# A nanobody against the actinobacterial-type integration host factor of Streptomyces

Target sequence: MGSANITPSQRAAALEKALSVRRERADLMATLKSGDLTLPALLAREDDVVGKLRVRRLLESLPGIGSIRAGQLLTDLDISEKRRVQGLGAKQRARLLTLFRTMD

Starting nanobody, numbered sequentially along the chain: EVQLVESGGGLVQAGGSLRLSCAASGSDAISLTSRWYRQAPGKQRELVASIRIAGSIDYVDSVKGRFTISRDNAENTLYLQMNSLKPEDTAVYYCWDRRFAGGIYDYWGQGTQVTVSS

All structures and binding effects described here are computed, and none has been measured.

## CDR3 at target L99, F100 and R69

The first step, F100Y in CDR3, scores far below the starting design, which serves as the template. The binder's phenylalanine rests against target L99 and the target's own F100, whereas the tyrosine variant cannot be placed with confidence. The contacts do not explain why one hydroxyl costs so much here.

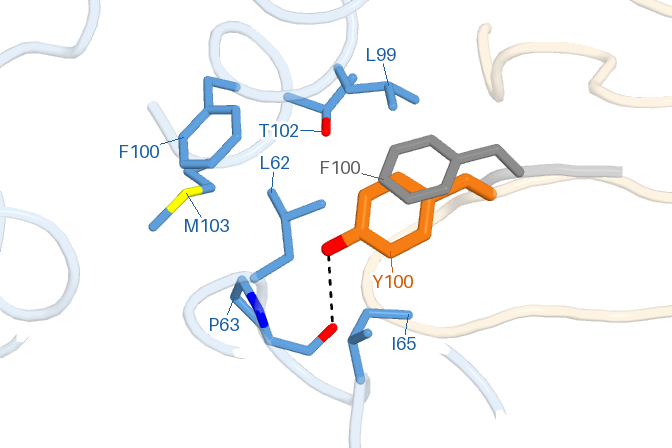
Binder F100Y near target L99 and F100, with the old side chain gray, the new one orange and target residues blue. In every panel, a dashed line is a polar contact in that particular model; the discussion ignores those that don't recur across predictions.

Y105F, also in CDR3, is predicted to be harmless, though no gain. Either ring only grazes target R69, so the hydroxyl seems to contribute little.

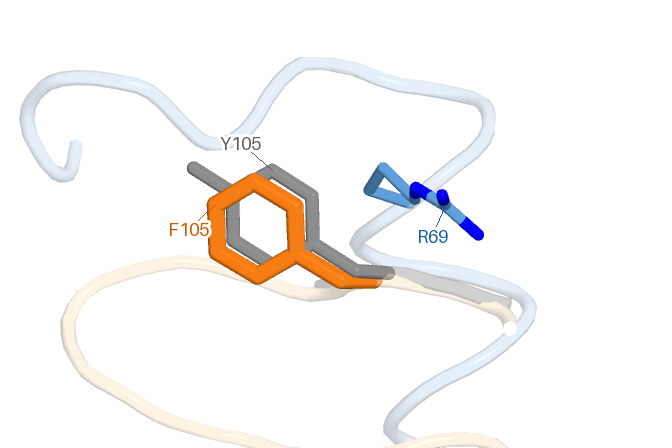
Binder Y105F beside target R69.

Next door, D106E scores about level with the template and is not kept. Glutamate preserves the salt bridge to target R69, suggesting that this helical arginine can reach a carboxylate on either length of side chain.

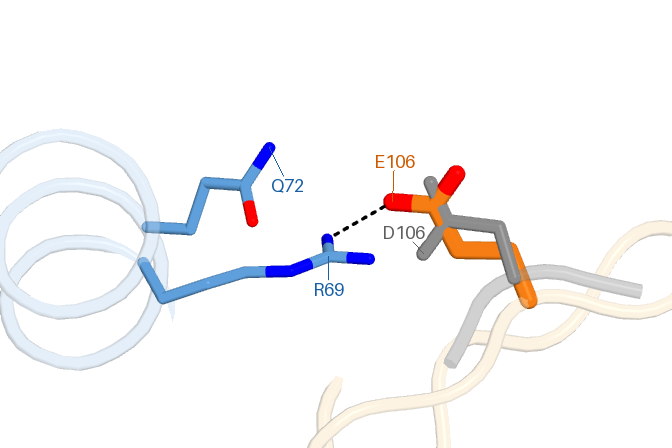
Binder D106E with target R69 and Q72.

## CDR2 and CDR3 along the R69–L77 helix

In CDR2, R52F is predicted to be very harmful. The arginine lies against target T75 and D76, and with phenylalanine no reliable binding mode emerges. A rigid, nonpolar ring is probably a poor match for this polar, acidic end of the helix.

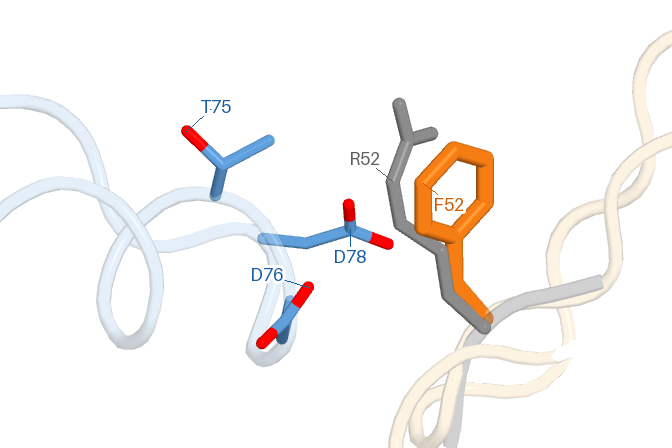
Binder R52F, overlaid on the template's pose, with target T75, D76 and D78.

D106L scores below the template. Leucine gives up the salt bridge to target R69 and finds no lasting contact instead. Binder I104 also loses its backbone hydrogen bond to R69, R52 leaves target T75, and binder R98 is no longer near the like-charged R69. Alongside the glutamate result, this suggests that the negative charge helps seat CDR3.

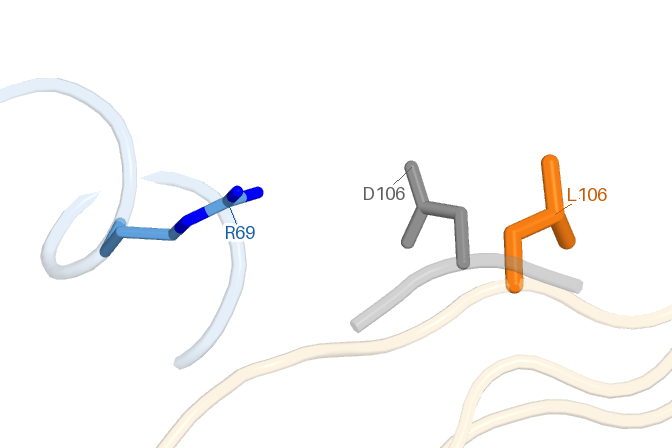
Binder D106L beside target R69.

The next step combines R52M and I53V in CDR2 with F100M and D106Q in CDR3, and scores far below the template. The complex becomes too uncertain to read. The set removes the ring against target L99 and F100, the charge facing R69 and the arginine on T75 and D76, and it shortens I53, which only brushes D76, L77 and R95. No single mutation can be blamed.

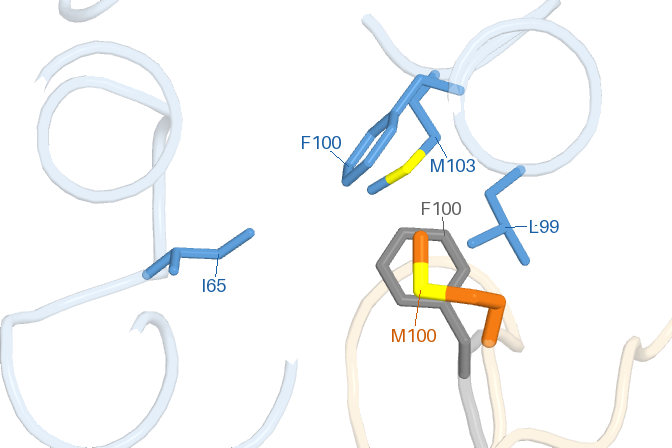
Binder F100M with target I65, L99, F100 and M103.

Together, I53V, A54Q, F100L and I104E are predicted to be very harmful, again leaving no dependable pose. In the template, binder A54 sits against target L77 and D78, while I104 lies on R69 and L73. Crowding from glutamine, a charge beside L73 or the loss of the ring at binder position 100 could each contribute.

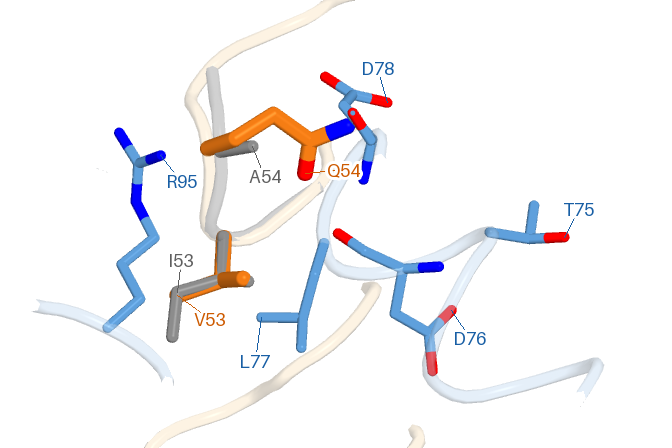
Binder A54Q and I53V, overlaid on the template's pose, near target T75, D76, L77, D78 and R95.

## The rim, from target D78 to G64 and L99

S31I, R52N, F100Y and G103L, spread over all three CDRs, score above the template and replace it. Where arginine only lay against the helix, N52 hydrogen-bonds to the backbone of target T75 and D76 and to D78 in the following loop, while still resting on D76. A short amide is well suited to the exposed backbone at a helix end. Binder L103 reaches target G64, where glycine had no stable contact. Position 31 stays out of steady contact, and A54 loses target L77.

Y100 covers target L99 and F100 as phenylalanine did, so the mutation that fared so poorly alone is acceptable in this company. The N52 bonds are an attractive explanation for the gain, but nothing isolates them.

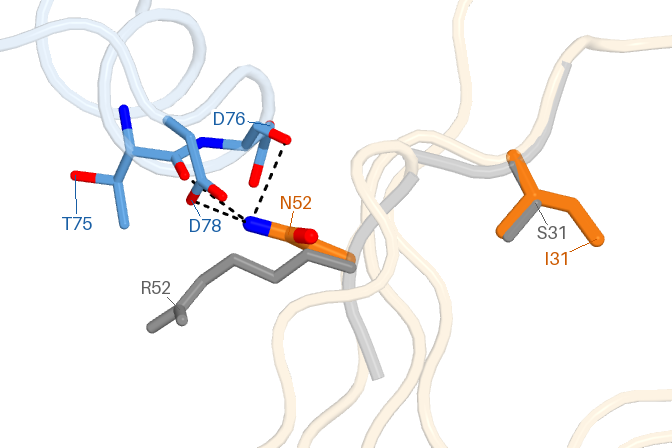
Binder R52N and S31I, with target T75, D76 and D78.

I30T in CDR1 is predicted to be helpful, and this variant becomes the template. Both side chains lean on target L99, so the contacts do not account for the improvement. Perhaps a smaller, partly polar residue suits this edge of the hydrophobic surface.

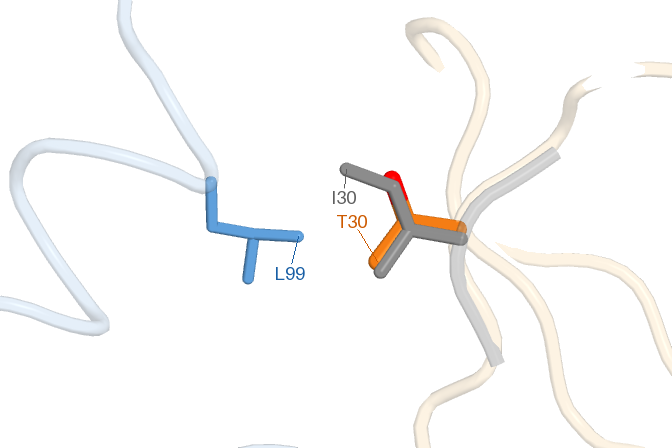
Binder I30T beside target L99.

## The hydrophobic surface around target L73 and L99

L32Y, I53H, R98L and Y100I together score far below the template, with no convincing placement on the target. All four original residues make contacts: L32 in CDR1 with target L73, D76 and L99, I53 with L77, and Y100 with L99 and F100. Binder R98 in CDR3 rests on Q72 and forms a salt bridge with D76. Leucine would remove its possible repulsion with target R69, but also that bridge. The individual costs cannot be separated.

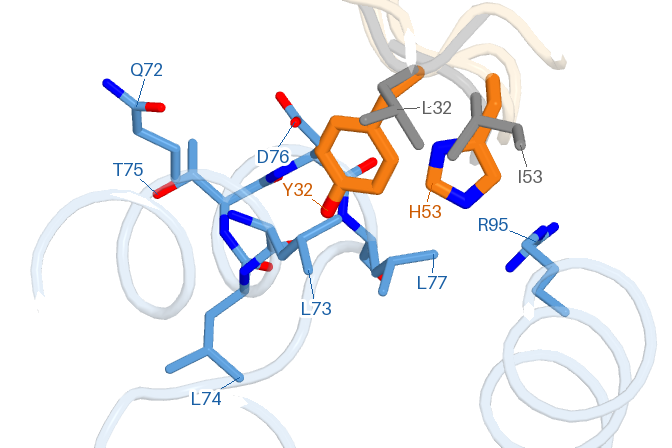
Binder L32Y and I53H, overlaid on the template's pose, near target Q72, L73, D76, L77 and R95.

On its own, L32H is predicted to be very harmful. Leucine spans target L73 and L99, one from each of two helices, and with histidine the model settles on no clear pose. A flat, polar ring probably fits poorly between these aliphatic side chains.

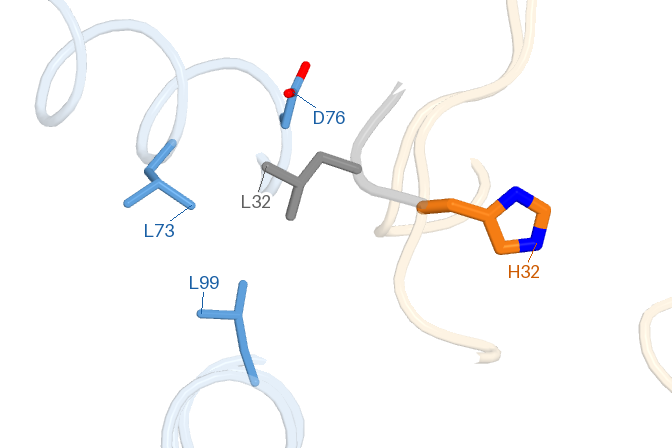
Binder L32H with target L73, D76 and L99.

In CDR3, I104R scores far below the template. The isoleucine nestles against target I65, R69 and L73, and its backbone hydrogen-bonds to R69. Arginine, which leaves the pose uncertain, would bring a positive charge into a largely nonpolar site right beside another arginine.

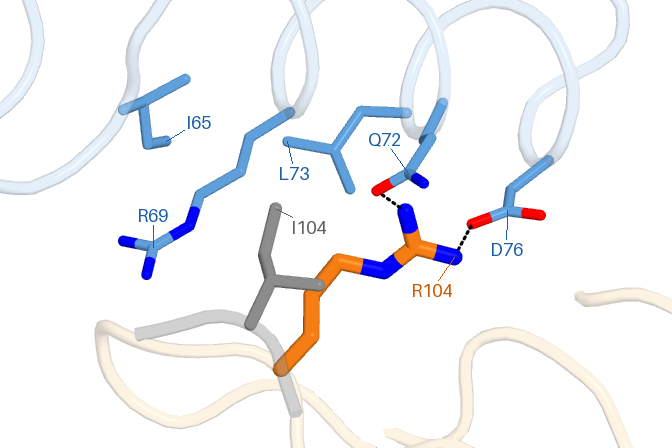
Binder I104R with target I65, R69, Q72, L73 and D76.

L32F also falls far below the template. Phenylalanine holds none of leucine's contacts with target L73, D76 and L99. Binder I53 gains a backbone-to-backbone hydrogen bond with D76, but L103 comes off G64. Since this ring is nonpolar and still does poorly, shape appears to matter at position 32, not just hydrophobicity.

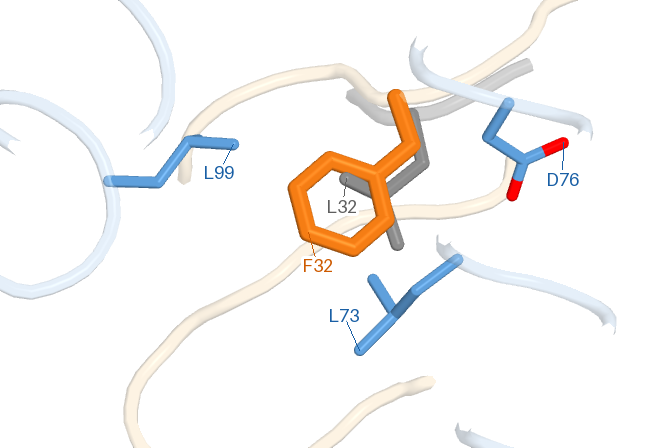
Binder L32F with target L73, D76 and L99.

The prediction for I104W is a large loss. Tryptophan still touches target I65, R69 and L73, but the backbone hydrogen bond to R69 disappears, as do the D106 salt bridge and the contact between L103 and G64. The bulky indole seems to stay in the site at the expense of the surrounding loop.

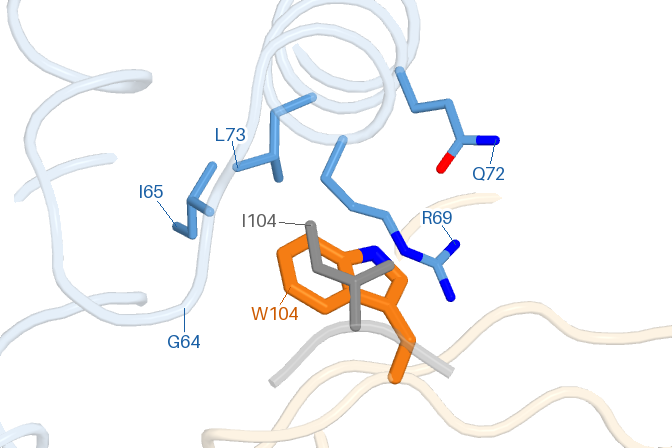
Binder I104W with target G64, I65, R69, Q72 and L73.

Y100K scores below the template. Lysine still lies along target L99 and F100 and adds a hydrogen bond to the L99 backbone, while binder L103 loses G64. Its flexible chain may imitate part of the ring's packing, but the extra bond does not appear to make up the difference.

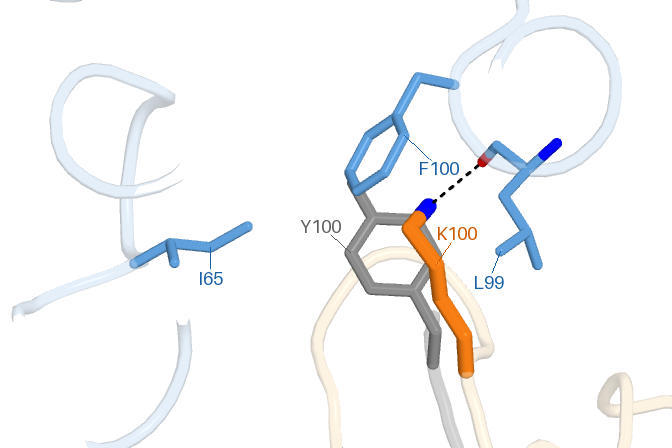
Binder Y100K with target I65, L99 and F100.

Y100I is predicted to be very harmful. Isoleucine keeps target F100 but loses L99, and the binder shifts on the target. A short, branched side chain probably cannot span both residues as tyrosine and lysine do.

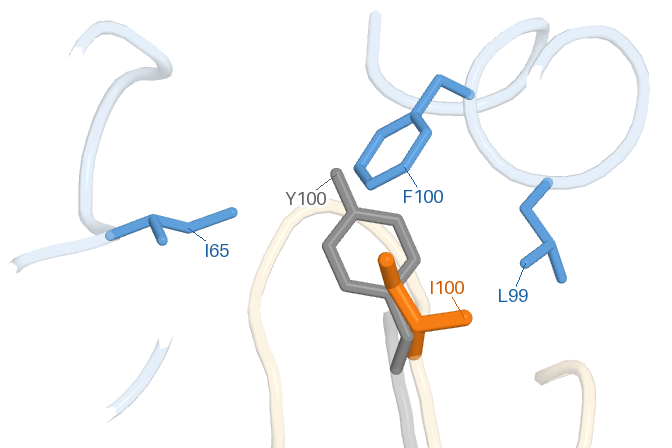
Binder Y100I with target I65, L99 and F100.

## What the target asks of a binder

The best design carries I30T, S31I, R52N, F100Y and G103L. It scores far above the starting nanobody, and its predicted interface is confident.

Final sequence: EVQLVESGGGLVQAGGSLRLSCAASGSDATILTSRWYRQAPGKQRELVASINIAGSIDYVDSVKGRFTISRDNAENTLYLQMNSLKPEDTAVYYCWDRRYAGLIYDYWGQGTQVTVSS

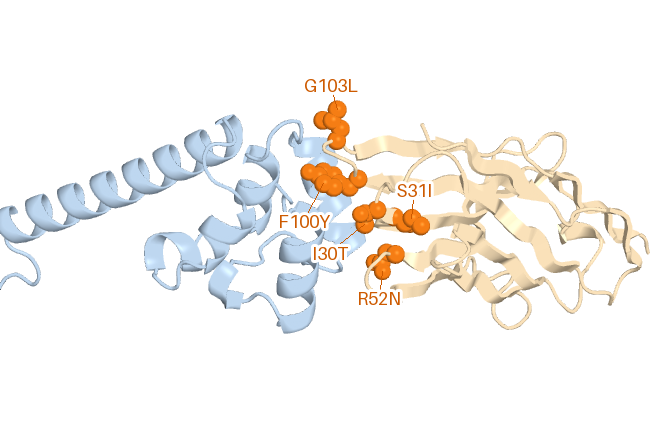
The final complex, with the target pale blue, the binder pale orange and side chains that differ from the start as orange spheres.

The predictions favor closely fitted hydrophobic side chains over target I65, L73, L99 and F100. That means leucine at binder position 32, isoleucine at 104 and an aromatic ring at 100, where tyrosine is accepted only alongside other mutations. At the edge, threonine is preferred to isoleucine at 30.

Around these, they favor polar partners for the target's charges. Binder position 106 offers target R69 a carboxylate, either aspartate or glutamate. Binder T33 and R98 engage target D76, while N52 and S56 hydrogen-bond to D78. These four, like L103 on target G64, belong to the best model, but their individual worth is untested.

The changes to avoid, by these predictions, are rings at 32, phenylalanine at 52, arginine or tryptophan at 104, isoleucine or lysine at 100, and a hydrophobic residue in place of the acid at 106.